The target is a subunit of the KEOPS complex from the archaeon Candidatus Verstraetearchaeota, possibly shown here as a single domain. KEOPS helps make a widely conserved chemical modification of transfer RNA. The binder is a nanobody of 113 residues, and its starting sequence is given below. Both structures and binding outcomes here are computed from modelled complexes of target and binder, not measured.

Target sequence: MKERAKATPKVSVFAVLEFHYEKAEDAEIVAKTVSPDNLNLPKGLSICTALHGKLVKVEVVNRRGIASARATLDDLISSIQLAEATLQAVKT

Starting nanobody sequence: DVQLQASGGGSVQAGGSLRLSCVASQNVSSFKAVGWYRQVPGSQRERVALIIKRRIFYAGSVEGRFTISRDNAKNSIYLQMNNLKPEDSAVYYCRALYGGVYWGQGTQVTVSS

Modelled complex:
């Protein structure tokens, strides 16, 4: 008889991130950059991005445990940082 | 360290076309973002066209007339500029993000009449 390893309890994470921009064009670039390229997210993960003028709102629901939630948020923040780096005009 | 070399600027009459090229010292497929920016004297550089990951963005003033592209085989980023207008006159700069921010030197575009 093979002893079954006990599954690690899964933590559910709900996160809302709001990003405010001076220009609606900038908000649109951010919203499109952070949206998933396709909608085939893993079971237990939902990411919804809404654009309201100059406001980008990202709602994340992750029911896959804390390690998955951390990876999701890290990827999201990295995409936002990339988009914001491309938005800034730099004279030097 | 990434080096970018922009070329293809020049003088053209309104309605004409130019193609800007930006050759990179690194494999352009490794860049997380690339873009073309332009600057007229006395103003900040403005975004013209961007590739961020796999998405393409254009300034409203150039949409439908300009096309940004990336050619991995030639290590190049292009800006095809069609139906040029006098207000497109500026110094154009390419930019890449790869661990840091890198700029090419400017190339002057002058659209007359």
């Amino acid at each position: 008889m093979k002893e079954r390893a006990k599954a690690t309890p899964k933590v559910s994470v709900f996160a809302v991130l709001e990003f405010h921009y001076e220009k609606a064009e900038d908000a649109e670039i951010v919203a499109k950059t952070v949206s998933p390229d396709n909608l085939n997210l893993p079971k237990g993960l939902s990411i919804c991005t809404a654009l309201h003028g100059k406001l980008v709102k990202v709602e994340v629901v992750n029911r896959r445990g804390i390690a998955s939630a951390r990876a999701t948020l890290d990827d999201l923040i990295s995409s936002i940082q990339l988009a914001e780096a491309t938005l800034q005009a730099v004279k030097t | 360290d990434v080096q970018l070399q922009a070329s293809g600027g020049g003088s053209v009459q309104a309605g004409g076309s130019l193609r800007l090229s930006c050759v990179a010292s690194q494999n352009v497929s490794s860049f997380k973002a690339v873009g073309w920016y332009r600057q007229v004297p006395g103003s900040q550089r403005e975004r013209v066209a961007l590739i961020i990951k796999r998405r393409i963005f254009y300034a409203g003033s150039v949409e439908g007339r300009f096309t940004i592209s990336r050619d991995n085989a030639k290590n190049s980023i292009y800006l095809q500029m069609n139906n040029l207008k006098p207000e497109d006159s500026a110094v154009y700069y390419c930019r890449a993000l790869y661990g840091g921010v890198y700029w090419g030197q400017g190339t002057q575009v002058t659209v007359s009449s």

Residues are numbered sequentially along each chain as shown. The site on the target joins two helices and the loops beside them. One helix offers the acidic pair Glu25 and Asp26, then Ile29, Lys32 and Thr33, and leads into a loop with Ser35, Pro36 and Asp37. The other offers Ser79, Leu82, Ala83, Ala85, Thr86 and Leu87, then runs into a tail from Gln88 to Lys91. So the nanobody faces a greasy strip centred on Leu82, with acidic spots and exposed backbone around it.

Each mutant below carries one swap and is compared with the parent, the best design so far.

## Lysine 32 to arginine

Lysine 32 sits in the nanobody's CDR1. What happens when one long, positively charged side chain replaces another?

Prediction: the swap is harmless, with predicted binding about level, and the parent stays. In the parent, Lys32 lies along the target's Leu82, and Arg32 does the same in the mutant. The likely reason is that charge and approximate length are both kept.

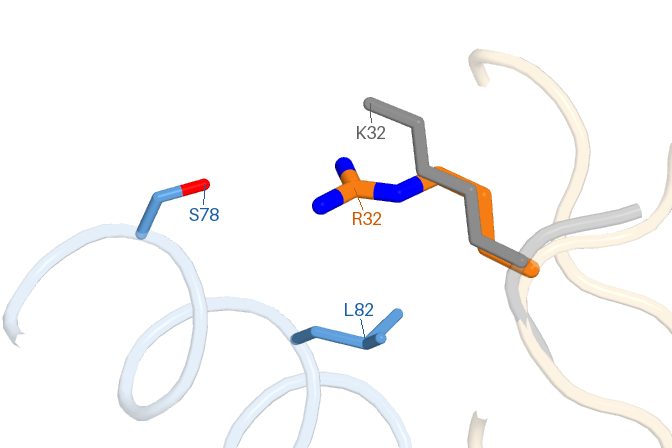
Lysine 32 to arginine, with the target's Ser78 and Leu82; the old side chain is gray, the new one orange and the target's residues blue. Only one of the repeated predictions is pictured each time, with dashes for its possible hydrogen bonds; the discussion ignores those that don't recur across predictions.

## Isoleucine 52 to glycine

Isoleucine 52 is in CDR2, facing the second helix. Can this position do without a side chain?

Prediction: the swap is very harmful, and the parent stays. Ile52 rests against the target's Leu82 and Thr86. The model cannot place the glycine mutant reliably, so there are no new contacts to read. Glycine has no side chain to cover those residues, which probably accounts for much of the predicted loss.

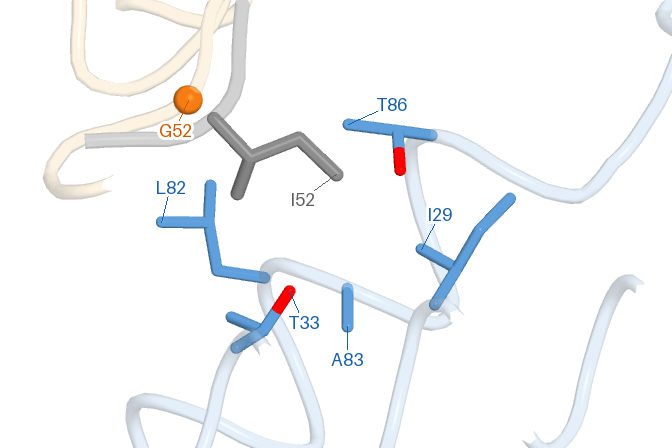
Isoleucine 52 to glycine, laid onto the earlier design's pose, with the target's Ile29, Thr33, Leu82, Ala83 and Thr86.

## Leucine 97 to isoleucine

Leucine 97 is in CDR3, against the greasy strip. Does it matter if the same number of carbons is branched differently?

Prediction: the mutant is superior by the score, and it becomes the parent. Leu97 touches the target's Leu82, Ala85 and Thr86; Ile97 keeps the first two and lets go of Thr86. Elsewhere, the nanobody's Ala33 now meets Leu82 and its Ile52 meets Thr33. The altered shape may let its neighbours settle closer, but the contacts explain the gain only in part.

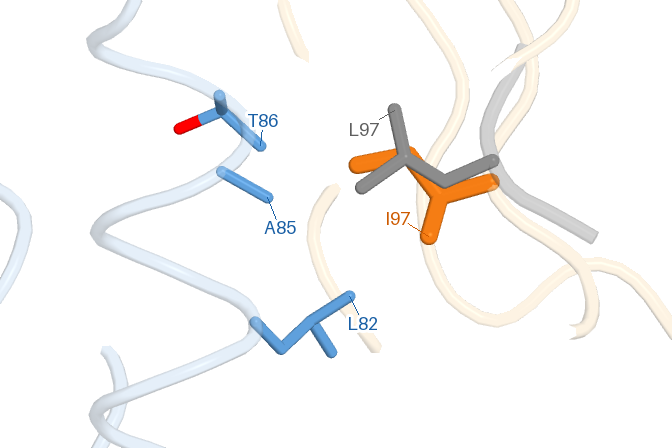
Leucine 97 to isoleucine, with the target's Leu82, Ala85 and Thr86.

## Arginine 95 to glutamine

Arginine 95 is also in CDR3, near the end of the second helix. What if its charge goes but its polarity stays?

Prediction: binding is about the same by the score, so the parent is kept. The side chain of Arg95 hydrogen-bonds to the backbone of the target's Ala85, while Gln95 only grazes Ala89. The surroundings shift too. The nanobody's Tyr37 gains Ala89 and Val90, and its Arg47 gains Ile29 but gives up Leu87, while Trp103 leaves Val90. These gains and losses may roughly cancel.

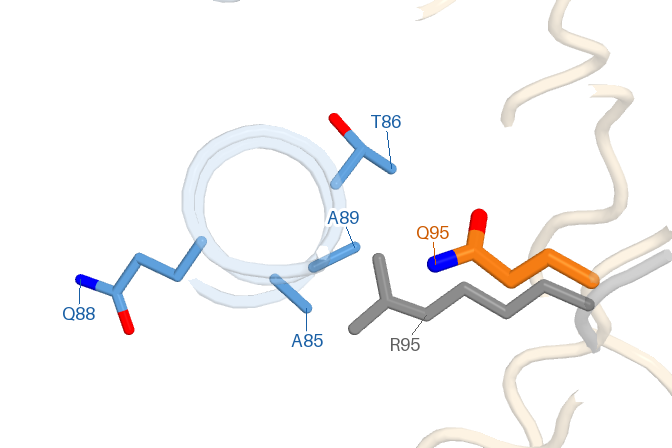
Arginine 95 to glutamine, with the target's Ala85, Thr86, Gln88 and Ala89.

## Lysine 53 to threonine

Lysine 53 is in CDR2. Can a short, uncharged side chain stand in for a long, charged one?

Prediction: the mutant is far inferior by the score, and the parent stays. Lys53 hydrogen-bonds to the target's Ser79 and lies along Leu82. No dependable placement comes out for the threonine mutant, so its contacts are unknown. Threonine is probably too short to do both jobs.

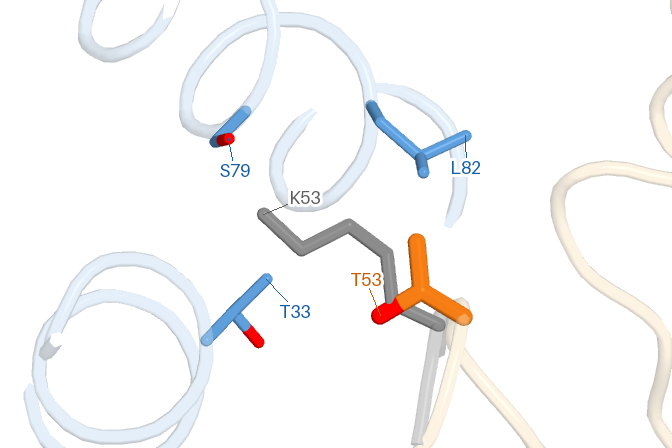
Lysine 53 to threonine, with the target's Thr33, Ser79 and Leu82.

## Arginine 55 to proline

Arginine 55, further along CDR2, faces the loop after the first helix. How does the position take a rigid residue with no charge?

Prediction: this swap is strongly harmful, and the parent remains. Arg55 lies against the target's Lys32, hydrogen-bonds to that residue's backbone and forms a salt bridge with Asp37. The proline mutant has no trustworthy modelled pose. Proline removes the charge and also restricts the backbone, which may disturb the whole loop.

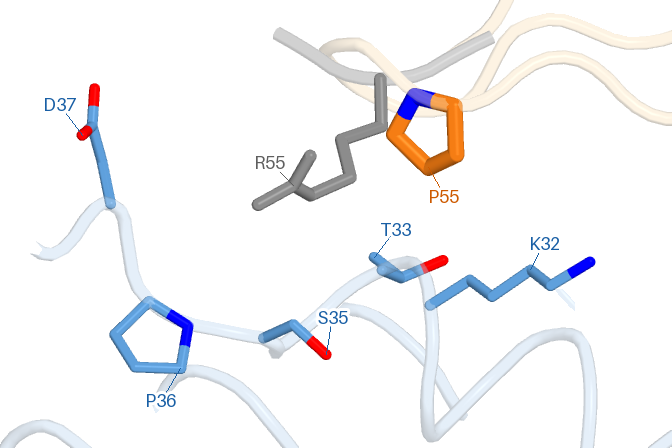
Arginine 55 to proline, with the target's Lys32, Thr33, Ser35, Pro36 and Asp37.

## Arginine 55 to phenylalanine

The same CDR2 position now receives a large aromatic ring. Does losing the charge matter when the bulk remains?

Prediction: the swap is harmless, neither clearly better nor worse, and the parent stays. Phe55 still covers the target's Lys32, but the hydrogen bond and the salt bridge to Asp37 are gone. Around it, the nanobody's Leu50 gains Ile29, Ile52 trades Thr86 for Ala83, and Ala33 leaves Leu82. Arg47 moves its backbone hydrogen bond from Leu87 to Thr86. The ring's contact with Lys32 may make up for the lost polar contacts.

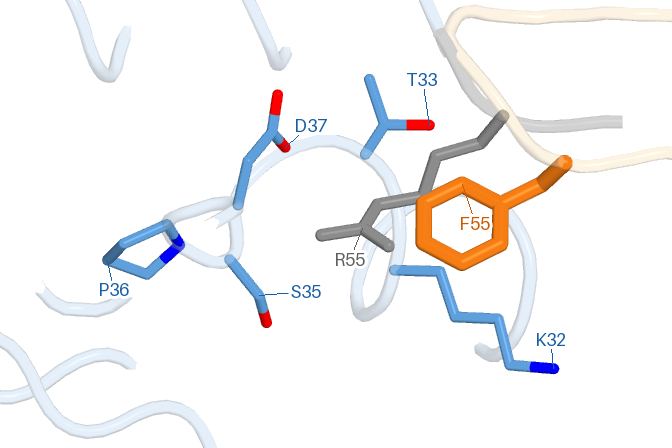
Arginine 55 to phenylalanine, with the target's Lys32, Thr33, Ser35, Pro36 and Asp37.

## Phenylalanine 57 to leucine

Phenylalanine 57, near the end of CDR2, sits over the first helix. Will a smaller greasy side chain serve as well?

Prediction: binding is weaker by the score, and the parent holds its place. Both Phe57 and Leu57 rest on the target's Ile29 and Lys32, so the direct contacts look unchanged. Nearby, the nanobody's Ala33 loses Leu82 and Ile52 exchanges Thr86 for Ala83, while Arg47 picks up Ile29. Leucine is smaller and not aromatic, so it probably covers the same two residues less fully.

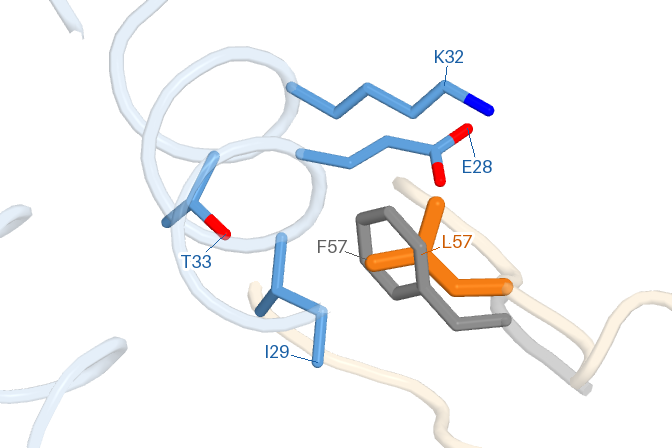
Phenylalanine 57 to leucine, with the target's Glu28, Ile29, Lys32 and Thr33.

## Arginine 95 to isoleucine

Back in CDR3, arginine 95 now gives way to a purely greasy side chain. Does the position need to be polar?

Prediction: the outcome is neutral, and the parent carries on. Ile95 loses the hydrogen bond to the backbone of the target's Ala85 and makes only slight contact with Ala89. Three neighbours in the nanobody gain ground: Tyr37 on Val90, Ile97 on Thr86 and Trp103 on Ala89. Arg47 loses its hydrogen bond to the backbone of Leu87. As with glutamine, the added packing may offset the lost hydrogen bonds.

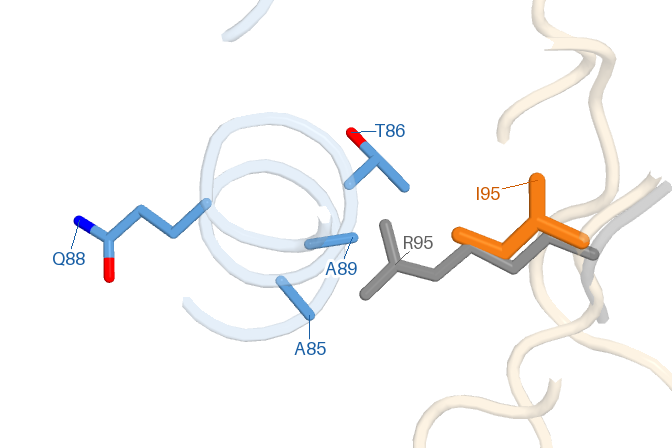
Arginine 95 to isoleucine, with the target's Ala85, Thr86, Gln88 and Ala89.

## Leucine 50 to tyrosine

Leucine 50 opens CDR2 and points at the second helix. Is there room for a larger, aromatic side chain?

Prediction: the swap is harmful, and the parent stays. Leu50 and Tyr50 both rest against the target's Thr86. In the mutant, though, the nanobody's Arg47 loses its salt bridge with Asp26, while Arg45 gains a backbone-to-backbone hydrogen bond with Val90. Tyrosine's extra size may push its surroundings out of place.

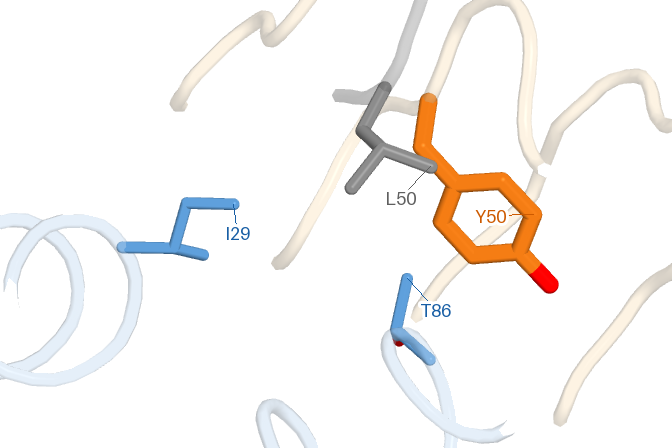
Leucine 50 to tyrosine, with the target's Ile29 and Thr86.

## Alanine 33 to leucine

Alanine 33 is a small CDR1 residue beside the second helix. Does more greasy surface help here?

Prediction: the mutant is inferior by the score, and the parent is unchanged. Ala33 touches the target's Leu82, whereas Leu33 meets Thr86 instead, and the nanobody's Leu50 loses its own contact with Thr86. Arg47 gives up both its hydrogen bond to the backbone of Leu87 and its packing there, though it gains Ile29. Lys53 adds a hydrogen bond to the backbone of Thr33. Leucine is probably too big for this spot.

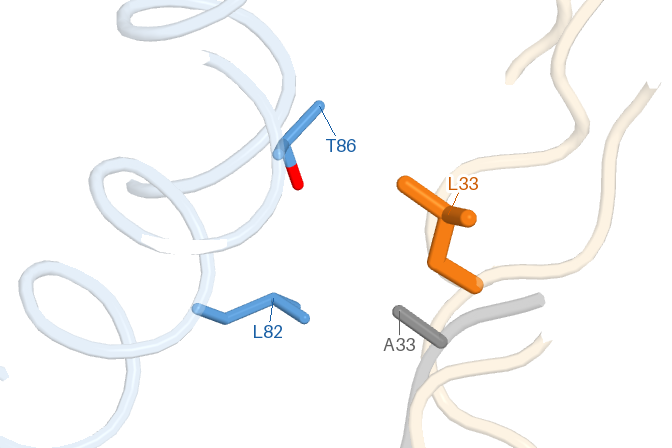
Alanine 33 to leucine, with the target's Leu82 and Thr86.

## Arginine 54 to histidine

Arginine 54, in CDR2, reaches toward an acidic residue in the target's loop. What if a shorter ring takes its place?

Prediction: the swap is harmless, with no real change, and the parent stays. In this parent, Arg54 only skims the target's Asp37, and His54 has no lasting contact with the target. The nanobody's Lys53 gains a hydrogen bond to the backbone of Thr33, while Ala33 loses Leu82. So weak a starting contact probably leaves little to lose.

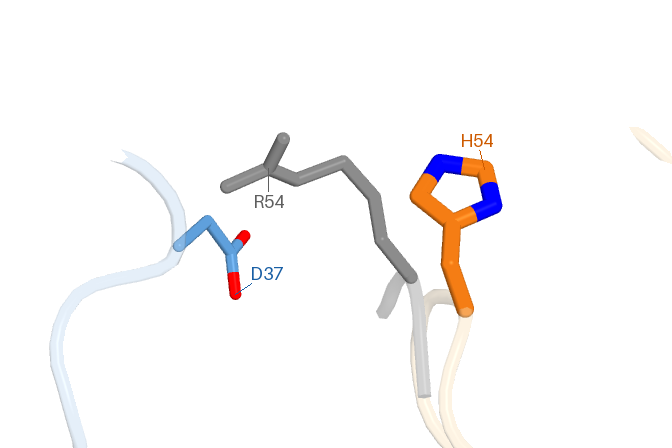
Arginine 54 to histidine, with the target's Asp37.

## Arginine 54 to asparagine

Here the same arginine becomes a short, uncharged, polar residue. Can it still deal with the target's loop?

Prediction: binding is again about level, and the parent is kept. Asn54 hydrogen-bonds to the target's Asp37, which Arg54 only brushes in the parent. Meanwhile the nanobody's Ile52 loses its contact with Thr33. The new hydrogen bond may simply be balanced by that loss.

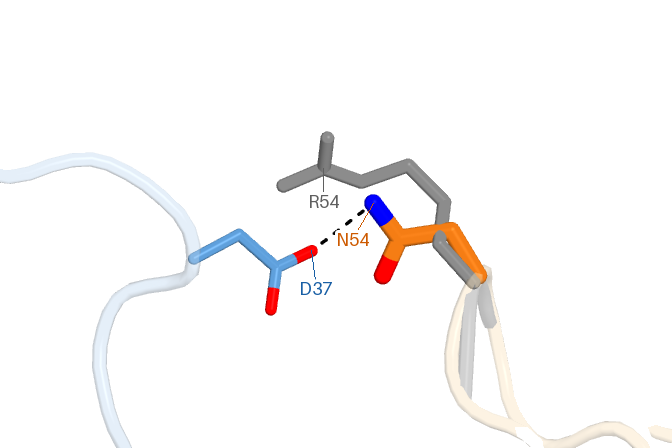
Arginine 54 to asparagine, with the target's Asp37.

## Alanine 33 to proline

Alanine 33 in CDR1 is now replaced by another fairly small residue, but a rigid one. Does the loop accept it?

Prediction: the mutant is far inferior by the score, and the parent remains. Ala33 rests on the target's Leu82; for Pro33 the model settles on no reliable arrangement. Proline's restricted backbone probably does not suit this part of CDR1.

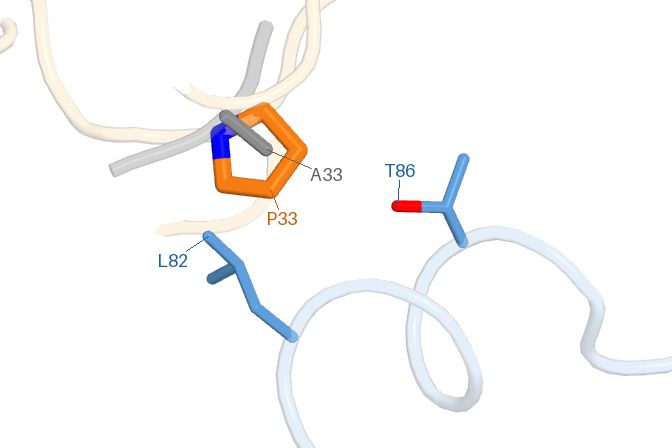
Alanine 33 to proline, with the target's Leu82 and Thr86.

## Valine 101 to aspartate

Valine 101 lies late in CDR3 and makes no steady contact with the target. What does a negative charge do there?

Prediction: the swap is helpful, and this mutant becomes the parent, now with Ile97 and Asp101. Asp101 has only a passing contact with the target's Thr92. Elsewhere, the nanobody's Tyr37 gains Ala89 and Ile52 gains Ala83. A charged side chain may suit a spot so little covered by the target better than a greasy one, but the contacts do not fully explain the gain.

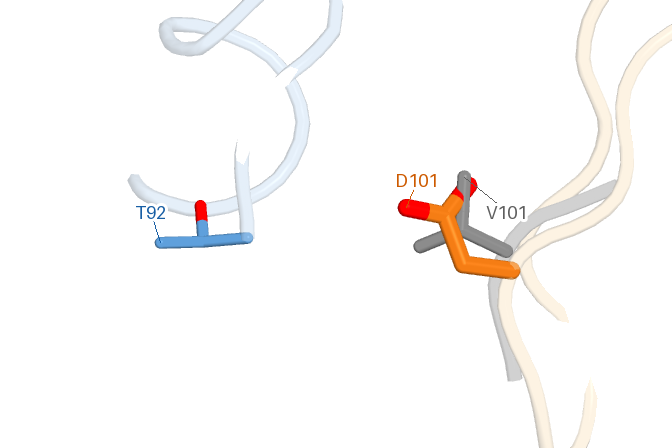
Valine 101 to aspartate, with the target's Thr92.

## Arginine 95 to tryptophan

Arginine 95 is tried again, in the new parent, with the largest aromatic side chain. Does greasy bulk pay off here?

Prediction: binding is weaker by the score, so the parent stays. In this parent, Arg95 hydrogen-bonds to the backbone of the target's Ala85 and Gln88. Trp95 instead packs against Thr86 and Ala89. The nanobody's Tyr37 gains Val90 and Arg47 gains Ile29 and Val90, but Arg47 loses its hydrogen bond to the backbone of Leu87. Ala33 also leaves Leu82, and Ile52 leaves Ala83. Since isoleucine was tolerated in the previous parent, tryptophan's size is a likelier problem than its greasiness.

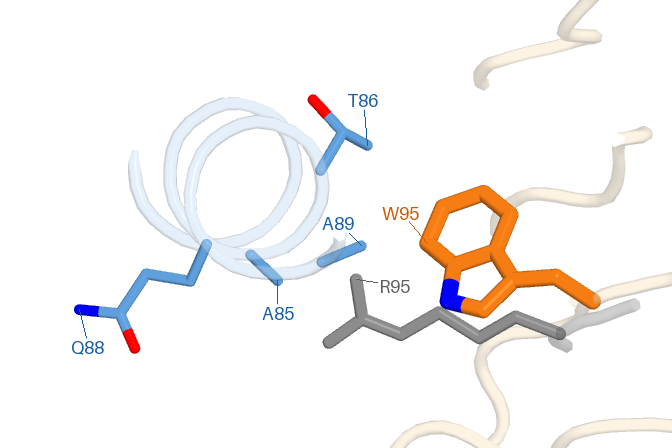
Arginine 95 to tryptophan, with the target's Ala85, Thr86, Gln88 and Ala89.

## Arginine 95 to glutamate

At the same CDR3 position, the charge is now reversed. How does the site respond?

Prediction: the swap is very harmful, and the parent is retained. The hydrogen bonds to the backbone of the target's Ala85 and Gln88 disappear, and Glu95 just grazes Ala89. The nanobody's Tyr37 gains Val90 and Arg47 gains Ile29, but Arg47 loses its hold on Leu87. Glutamine, close in size but uncharged, was neutral in the previous parent, so the negative charge is the likely culprit.

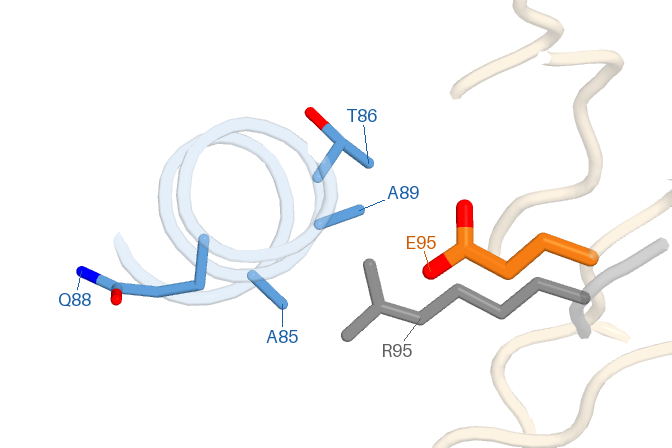
Arginine 95 to glutamate, with the target's Ala85, Thr86, Gln88 and Ala89.

## Alanine 33 to serine

Alanine 33 in CDR1 now gains a single hydroxyl group. Is a small polar addition useful beside the second helix?

Prediction: the mutant is superior by the score and replaces the parent. Ala33 touches only the target's Leu82. Ser33 keeps that contact, adds Thr86 and hydrogen-bonds to it. The nanobody's Arg95 also gains a hydrogen bond to the backbone of Thr86, and Ile97 now packs there. Serine probably works because it stays small while adding polarity.

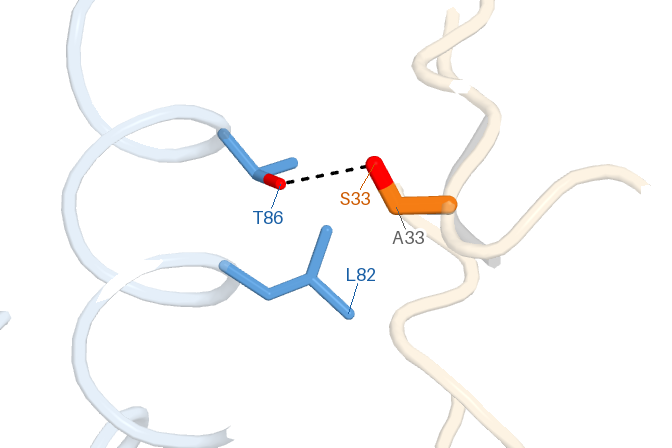
Alanine 33 to serine, with the target's Leu82 and Thr86.

## The best design

The overall best is this last mutant, which combines Ser33, Ile97 and Asp101. Its predicted binding is far stronger than the starting design's, though the modelled interface is only moderately confident.

Final nanobody sequence: DVQLQASGGGSVQAGGSLRLSCVASQNVSSFKSVGWYRQVPGSQRERVALIIKRRIFYAGSVEGRFTISRDNAKNSIYLQMNNLKPEDSAVYYCRAIYGGDYWGQGTQVTVSS

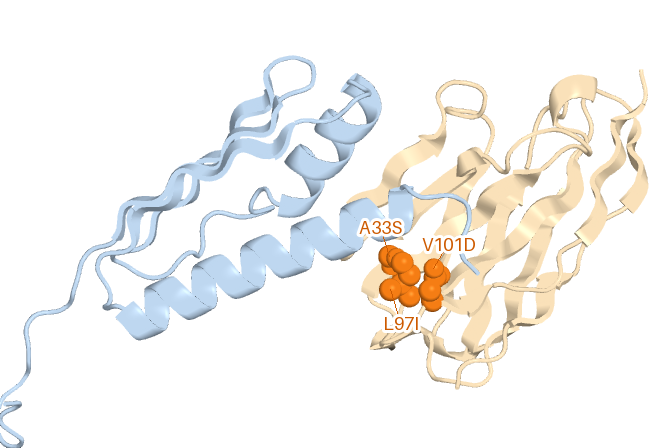
The whole final complex, with the target in pale blue, the nanobody in pale orange and the side chains that differ from the start as orange spheres.

## What this target wants from a binder

The predictions favor a greasy centre over the target's Leu82, Ala85 and Thr86. Isoleucine does well at nanobody positions 52 and 97. Removing the side chain at 52 is very costly, and at 97 isoleucine beats leucine for reasons only partly visible. Position 50 favors leucine over the larger tyrosine, and position 57 favors phenylalanine over leucine on the target's Ile29 and Lys32.

Position 33 wants something small. Serine is best, leucine is worse and proline is much worse. Position 53 needs lysine's reach to Ser79 and Leu82, as far as the threonine swap shows.

Other positions are more forgiving. Lysine and arginine are equivalent at 32, and arginine, histidine and asparagine are equivalent at 54. Position 55 accepts arginine or phenylalanine but not proline. Position 95 tolerates arginine, glutamine or isoleucine. Tryptophan is worse there and glutamate much worse, though both were tried only with Asp101 already present.

Aspartate at 101 is favored over valine, even though it hardly meets the target. Arg47, modelled in salt bridges with the target's Glu25 and Asp26, was never swapped, so its importance is plausible but untested.

What to avoid, then, is proline at 33 or 55, a negative charge at 95, oversized side chains at 33, 50 or 95, and cutting back the side chains at 52, 53 or 57.